# Substitutions in a nanobody against a GntR-type domain

The chemical problem at this site was its mixed character: a largely polar loop, offering backbone groups and side-chain amides, lay beside helices carrying aromatic rings and glutamates. The target was an HTH GntR-type domain-containing protein from *Falseniella ignava*, possibly just one domain of it. All structures and binding effects here came from computation, and none was measured.

Target sequence: MNINSHLPIYEQLKQYFKSEIVSGNLTPGQELPSRRSIAQEFKVNPNTVQRAFKELEEEHIITTDANVPSRVTEDIQIIDALRHTLLQQAMIDFYQLIQQLNISPRTALEALNEFIQQKEEKQ

Starting nanobody: QVQLVESVGGLVQPGDSLRLSCAASGPPYFRYSFAWFRQVPGKEREFVSHIRGDRNTNYADSVEGRFTISRDSAKRTVYLQMNTLAPEDTAAYYCAAGLARYPYSELLTVDASWGQGTLVTVSS

Modelled complex:
């Protein structure tokens, strides 16, 4: 995780875990490390980790039972909905950028298609 | 890149047990799945066992029932418990790590991390 200056650290932690969950690097039902372990790993305050985890739990992305580690939700529908939400936000950001650069949506779509094809060919 | 270091293997007799460990360092341990592969000189690496972050496991048919893979997040270590060893288990054993989203069948083709290998010899 790279700490960025524009978002609160607890929000950056939330986005990190959301990304790892939707990509499958953290699988459904997987136990998460302790808040202390995460704080040490990312060099952040444990209370910041606790806030991030509380908000993830409120969004049903993780589950927490008393005296047991937090876990990634087993509900695949929640994970799929989260993936869709993250993709939608990326599209909103992209659309705002092309408006700022005065790039037409058609030109932007062609450029994106070319970019994706180049990435697939280099694989 | 996660760095992987296997324990020292050994020379054992048929029927013996041996436990290998693999220490992982660097990026966060919890985002990886881990596998053991083995290689006899002149042959391709063959799959032995795989463990996911949710602790689901897979085994090659030749070792199922005899070998057990496990992981310990607190120690950042993966283990291979090898029981009832036979001469055909003689090989260099490699620990591998890949991002958990990749199935174990793709570890030889993706940019996975590998240990240096450790020799296990079962006398004939």
């Amino acid at each position: 995780m790279n700490i960025n200056s524009h978002l609160p650290i607890y929000e950056q932690l939330k986005q990190y875990f959301k990304s790892e969950i939707v990509s499958g690097n953290l699988t459904p039902g997987q136990e998460l490390p302790s808040r202390r372990s995460i704080a040490q790993e990312f060099k952040v305050n444990p209370n910041t980790v606790q806030r991030a985890f509380k908000e993830l739990e409120e969004e049903h992305i993780i589950t927490t039972d008393a005296n047991v580690p937090s876990r990634v939700t087993e509900d695949i529908q929640i994970i799929d909905a989260l993936r869709h939400t993250l993709l939608q936000q990326a599209m909103i950001d992209f659309y705002q950028l092309i408006q700022q650069l005065n790039i037409s949506p058609r030109t932007a779509l062609e450029a994106l298609n070319e970019f994706i094809q180049q990435k697939e060919e280099k694989q | 890149q996660v760095q992987l270091v296997e324990s020292v293997g050994g020379l054992v007799q048929p029927g013996d047990s041996l436990r290998l460990s693999c220490a992982a360092s660097g990026p966060p341990y919890f985002r990886y799945s881990f596998a053991w592969f083995r290689q006899v000189p002149g042959k391709e690496r063959e799959f032995v066992s795989h463990i996911r972050g949710d602790r689901n496991t897979n085994y090659a048919d030749s070792v199922e029932g005899r070998f057990t893979i496990s992981r310990d997040s607190a120690k950042r270590t993966v283990y291979l418990q090898m029981n009832t060893l036979a001469p055909e288990d003689t090989a260099a054993y490699y620990c591998a790590a890949g991002l958990a989203r990749y199935p174990y069948s793709e570890l030889l083709t993706v940019d996975a991390s590998w240990g240096q290998g450790t020799l296990v010899t079962v006398s004939s």

Numbering is sequential along each chain, without an antibody scheme. Substitutions were always in the binder, and each candidate was built on and compared with the baseline, the best design up to that point.

## CDR2 and the target loop

The first candidate changed Arg52 to Lys and Gly53 to Thr. The original residues only grazed target Thr27 and Gln30, respectively. The pair was predicted to be strongly deleterious and was dropped. No reliable binding arrangement emerged. A branched threonine may have crowded the loop, but the two effects could not be separated.

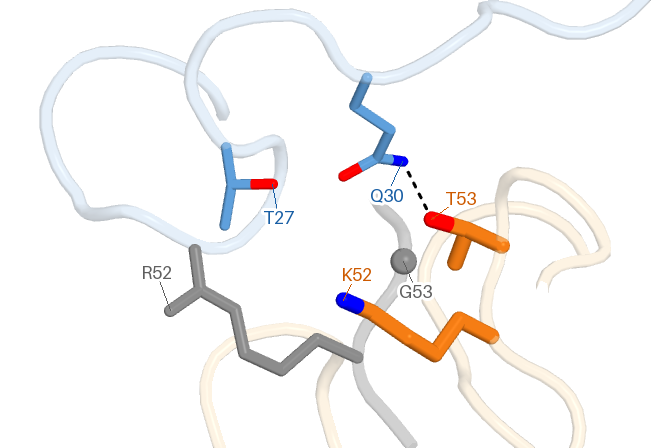
Arg52 to Lys and Gly53 to Thr near target Thr27 and Gln30, with old side chains in gray, new ones in orange and target residues in blue. Only one of the repeated predictions is pictured each time, with dashes for its possible hydrogen bonds; the text follows the consensus of the predictions, so the two can differ.

Next came Asp54 to Asn, where the aspartate had rested against target Gln30. This candidate was predicted to bind better and became the baseline. Asn54 kept that contact, lay against target Thr27 with a backbone hydrogen bond to it, and also hydrogen-bonded to the backbone of target Pro28. The likely reason was that an amide can donate to a backbone carbonyl, which a carboxylate cannot.

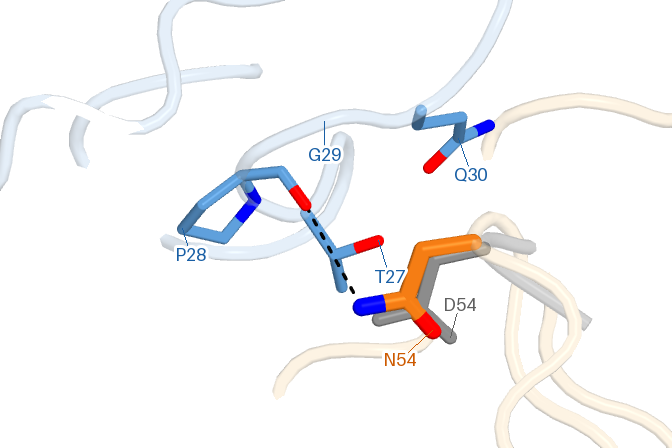
Asp54 to Asn beside target Thr27, Pro28, Gly29 and Gln30.

## CDR1 and the neighboring loops

Binder Pro28 to Met was combined with Ser33 to Gly. The proline had touched target Glu41, while the serine had no lasting contact. Together they were predicted to stabilize the complex, and both were kept. Met28 lay against target Glu41 and Phe42 and made a backbone hydrogen bond to Glu41, plausibly because replacing proline frees a backbone NH. Elsewhere, binder Arg52 settled against target Thr27, binder Arg101 traded its hydrogen bond to target Asn25 for packing on Ser23 and Asn25, and binder Phe30 lost target Tyr16 and Phe17. Neither substitution could be credited alone.

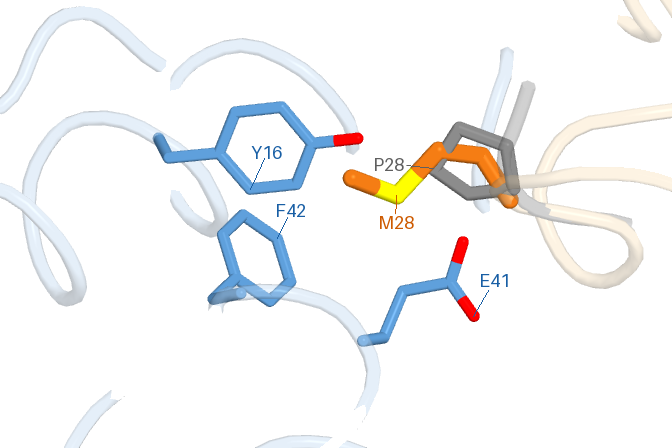
Binder Pro28 to Met near target Tyr16, Glu41 and Phe42.

Another candidate changed Arg31 to Gln and Arg52 to Gln. Arg31 had formed a salt bridge with target Glu20, and Arg52 had leaned on target Thr27. Binding was predicted to be far worse, so both arginines stayed. The complex could not be modelled with confidence. Glutamine cannot pair charges with a glutamate, though either substitution might have been responsible.

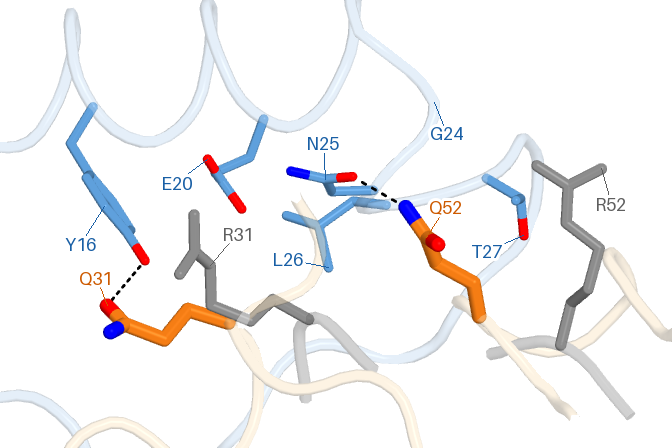
Arg31 to Gln and Arg52 to Gln, with target residues including Glu20 and Thr27.

Leu107 to Phe altered a CDR3 residue with no persistent target contact. It was predicted to be neutral and was not kept. The phenylalanine also stayed off the target, and binder Arg101 merely switched from packing against target Asn25 to hydrogen-bonding with it.

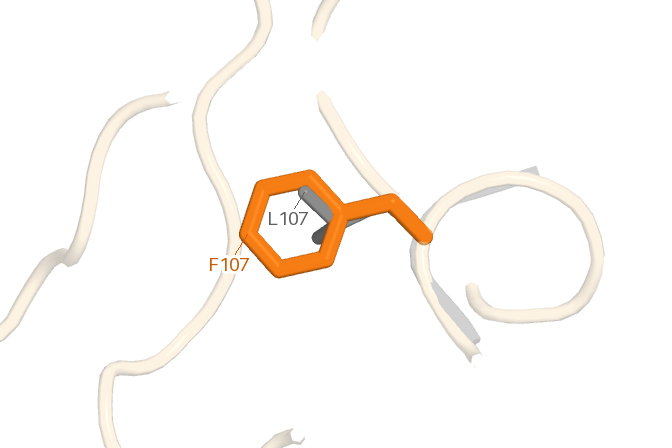
Leu107 to Phe, with no target residue near enough to show.

Phe30 to Thr was then paired with Asn54 to Ser. The ring had sat against target Leu26 and Pro33, with a backbone hydrogen bond to target Gln30, while Asn54 held target Thr27, Pro28 and Gln30. The pair was predicted to destabilize the complex severely and was discarded. No dependable pose was found, perhaps because nonpolar packing and polar anchoring were weakened together.

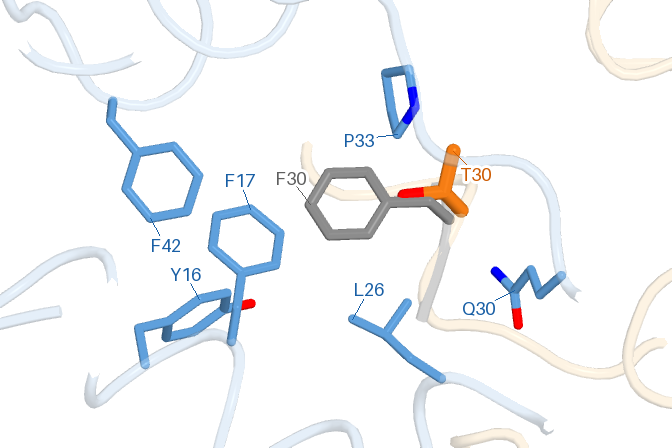
Phe30 to Thr overlaid on the baseline pose, near target Leu26, Gln30 and Pro33.

## The start of CDR3

Gly98 to Ala added a methyl group at a position with no steady hold on the target. The substitution was predicted to be beneficial and joined the baseline. Ala98 made no lasting contact either, but binder framework Arg76 gained a salt bridge with target Glu41. Alanine may have restricted the CDR3 backbone, although the contacts did not explain the link to Arg76.

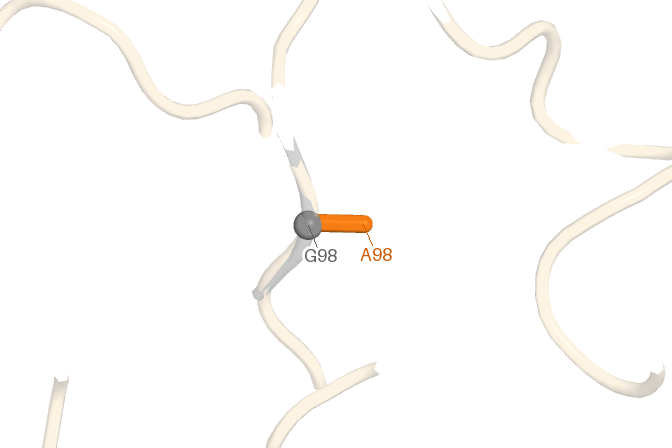
Gly98 to Ala, with no target residue in drawing range.

Next door, Leu99 to Ile changed a side chain that lay against target Asn25. This candidate was predicted to bind much worse and was set aside. It gave no trustworthy pose. Isoleucine has the same composition as leucine but branches nearer the backbone, which may have disturbed the loop's shape.

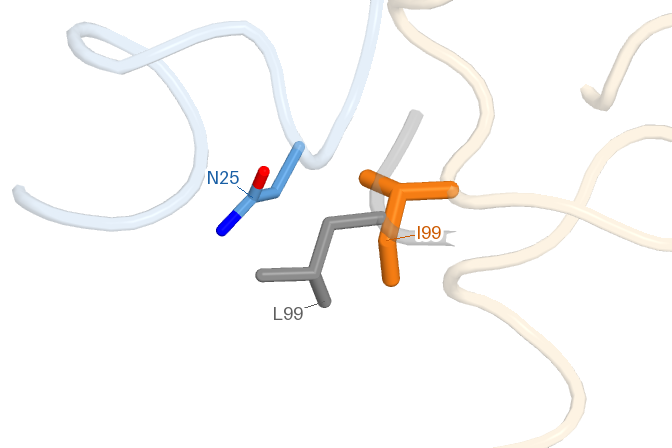
Leu99 to Ile beside target Asn25.

## Position 54 in CDR2

Asn54 to Ser was tested alone, replacing the amide that engaged target Thr27, Pro28 and Gln30. It was predicted to be deleterious, and Asn54 stayed. Serine only brushed target Gln30 and Glu31, and binder Arg52 lost target Thr27. The hydroxyl was probably too short to stand in for the amide. The milder penalty here suggested that Phe30 to Thr had contributed to the earlier pair's result.

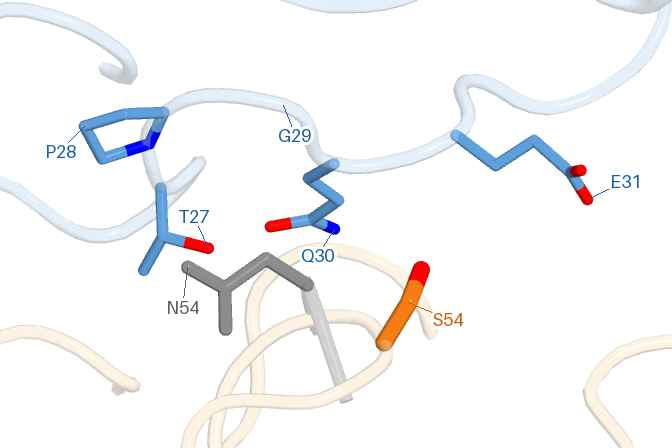
Asn54 to Ser beside the target stretch from Thr27 to Glu31.

Asn54 to Tyr put an aromatic ring in place of the same loop-binding amide. This was predicted to destabilize the complex and was not adopted. Tyrosine touched target Gln30 without the hydrogen bonds, binder Arg52 again lost target Thr27, and binder Arg55 came close to the like-charged target Arg71. Taken with aspartate and serine, this suggested that the site needed a hydrogen-bond donor of the right reach.

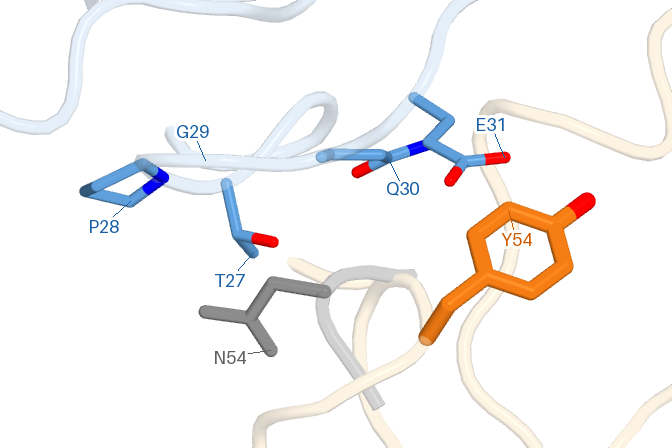
Asn54 to Tyr, shown with target residues Thr27 through Glu31.

## CDR1 and CDR3 around target residues 20 to 33

Phe30 to Met came with Arg101 to Phe. Phe30 had covered target Leu26 and Pro33 and made a backbone hydrogen bond to target Gln30. Arg101 had lain against target Gly24, joined to it backbone to backbone. The combination was predicted to be highly deleterious and was rejected. Its placement on the target was unresolved, so either the loss of a flat ring at 30 or the arrival of one at 101 could have mattered.

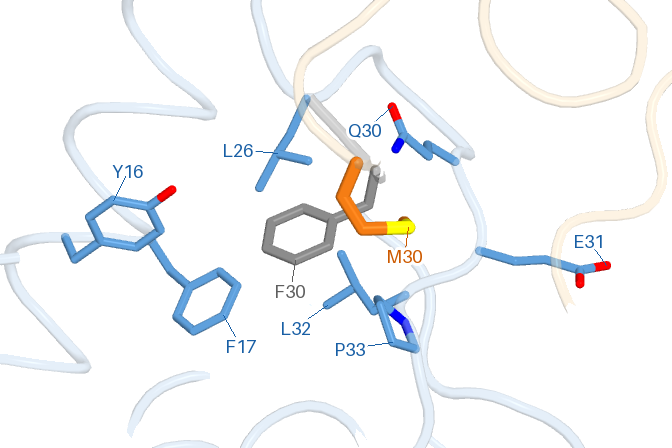
Phe30 to Met superimposed on the baseline pose, with target residues including Leu26, Gln30 and Pro33.

Leu99 to Met and Arg101 to Asn replaced the residues resting on target Asn25 and Gly24, respectively. The complex was predicted to be greatly destabilized, leaving the baseline unchanged. Met99 still touched target Asn25, and Asn101 touched Gly24 while making a backbone hydrogen bond to Asn25. The backbone pairing with Gly24 was gone, but the contacts explained little of so large a penalty.

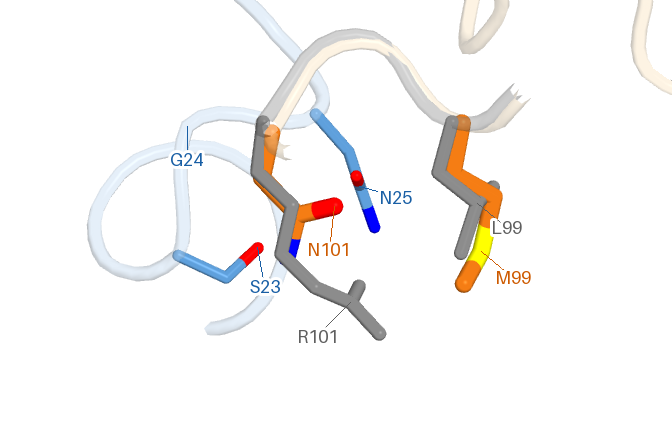
Leu99 to Met and Arg101 to Asn near target Ser23, Gly24 and Asn25.

The following candidate carried Arg31 to Met and Ala100 to Gly, at the salt bridge to target Glu20 and a contact with target Asn25. It was predicted to bind far worse and was dropped. The nanobody took a different pose, with Met31 against target Phe17, Leu26 and Pro33 and a backbone hydrogen bond from Gly100 to target Asn25. Losing the charge pair or loosening CDR3 may have allowed the shift.

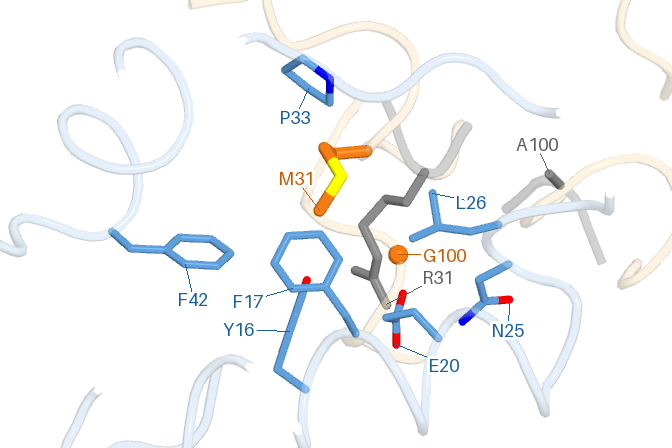
Arg31 to Met and Ala100 to Gly, with target Phe17, Glu20, Asn25, Leu26 and Pro33 among the residues shown.

Arg31 to Phe changed only the partner of target Glu20. The predicted effect was strongly deleterious, so arginine remained. No convincing pose was obtained. Glutamine, methionine and phenylalanine all lacked the positive charge, and this isolated substitution gave the best reason to infer that the salt bridge mattered.

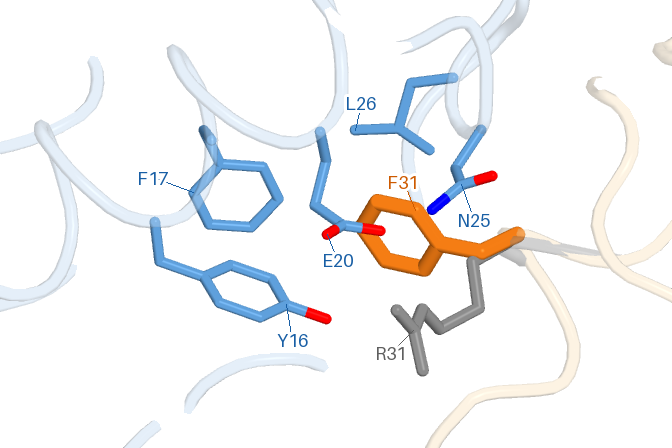
Arg31 to Phe laid onto the baseline pose, near target Tyr16, Phe17 and Glu20.

Ala100 to Asp replaced the small side chain touching target Asn25. Worse binding was predicted, and alanine was retained. Asp100 reached both target Asn25 and Thr27, while binder Arg52 lost Thr27. The carboxylate may have paid for shedding water without finding a positive partner on the target.

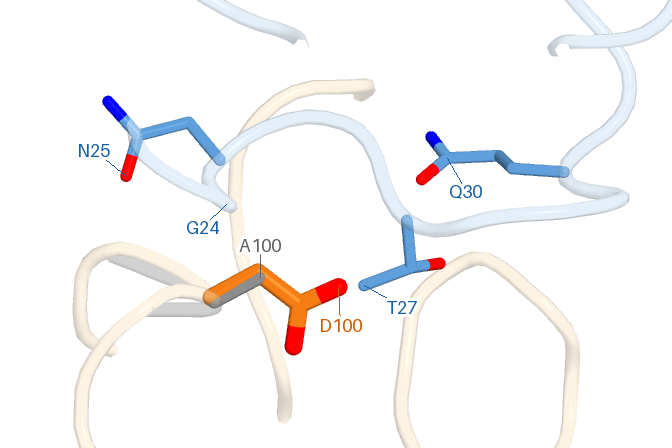
Ala100 to Asp beside target Gly24, Asn25, Thr27 and Gln30.

## Other positions across the CDRs

Gly53 to Ala added a methyl where glycine had skimmed target Thr27 and Gln30. It was predicted to destabilize the complex markedly and was not kept. Ala53 pressed against target Gln30, while binder Arg52 and Asn54 both lost target Thr27, including the backbone hydrogen bond from Asn54. Even a methyl apparently pushed CDR2 off the loop, consistent with the earlier threonine-containing candidate.

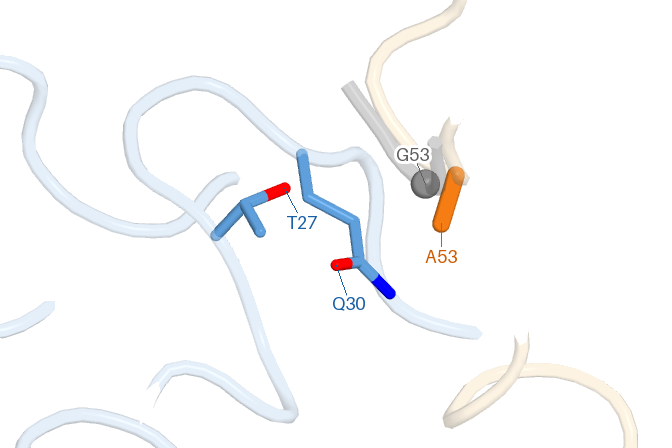
Gly53 to Ala near target Thr27 and Gln30.

Met28 to Phe changed a residue that touched target Phe42 and made a backbone hydrogen bond to target Glu41. The candidate was predicted to bind about equally well, so methionine stayed. Phe28 preserved both interactions and added packing against Glu41. Backbone bonding may have mattered more here than side-chain shape.

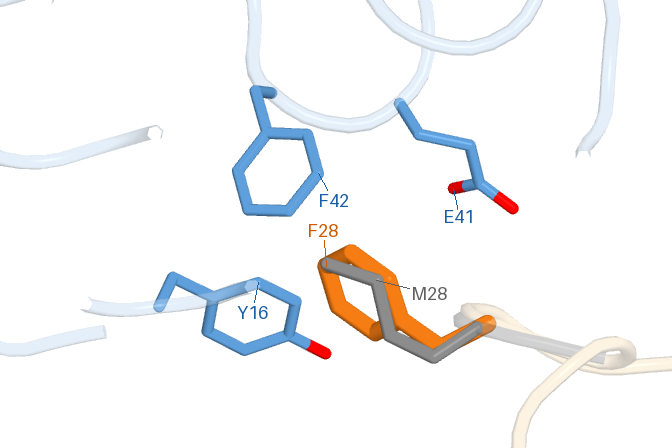
Met28 to Phe near target Tyr16, Glu41 and Phe42.

Ser105 to Thr involved a CDR3 residue without sustained target contact. It was predicted to be neutral and was left out. Threonine likewise stayed clear, which probably explained the indifference.

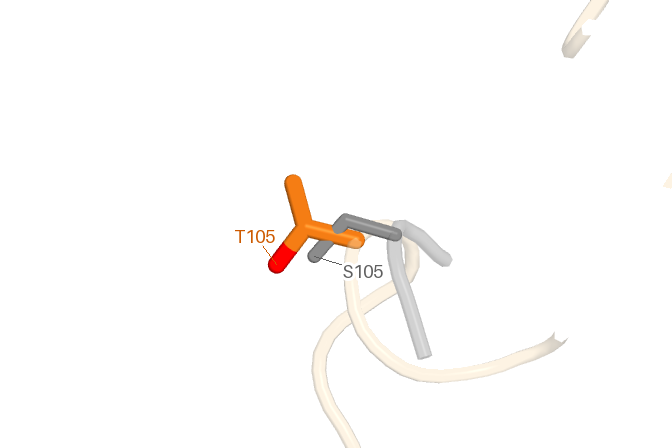
Ser105 to Thr, with no target residue close enough to appear.

## The assembled interface

The best design carried Pro28 to Met, Ser33 to Gly, Asp54 to Asn and Gly98 to Ala. It was predicted to bind far better than the starting nanobody, with moderate confidence in the modelled interface.

Final sequence: QVQLVESVGGLVQPGDSLRLSCAASGPMYFRYGFAWFRQVPGKEREFVSHIRGNRNTNYADSVEGRFTISRDSAKRTVYLQMNTLAPEDTAAYYCAAALARYPYSELLTVDASWGQGTLVTVSS

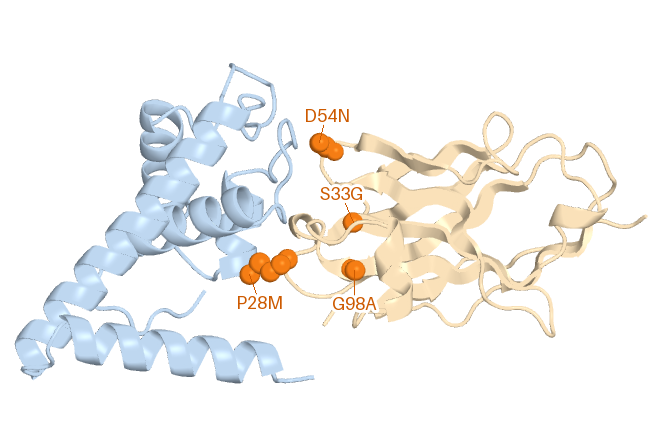
The whole final complex, with the target in pale blue, the binder in pale orange and side chains differing from the start as orange spheres.

The predictions favored positive charges facing the target's glutamates, with binder Arg31 at Glu20 and framework Arg76 at Glu41. They favored a nonpolar residue with a free backbone NH at binder position 28, beside target Glu41 and Phe42. They also favored keeping Phe30 over target Leu26 and Pro33, although it was never varied alone.

Along the target loop, the preferred CDR2 had Arg52 against Thr27, no side chain at 53, and an asparagine amide at 54. In CDR3, the preference was for Ala98 off the interface, Leu99 and a small, uncharged Ala100 against target Asn25, and Arg101 on target Gly24. Arg52 and Arg101 were also varied only in pairs.

The changes to avoid, on these predictions, were removing the charge at binder position 31, adding bulk at 53, branching near the backbone at 99, and placing a carboxylate at 54 or 100.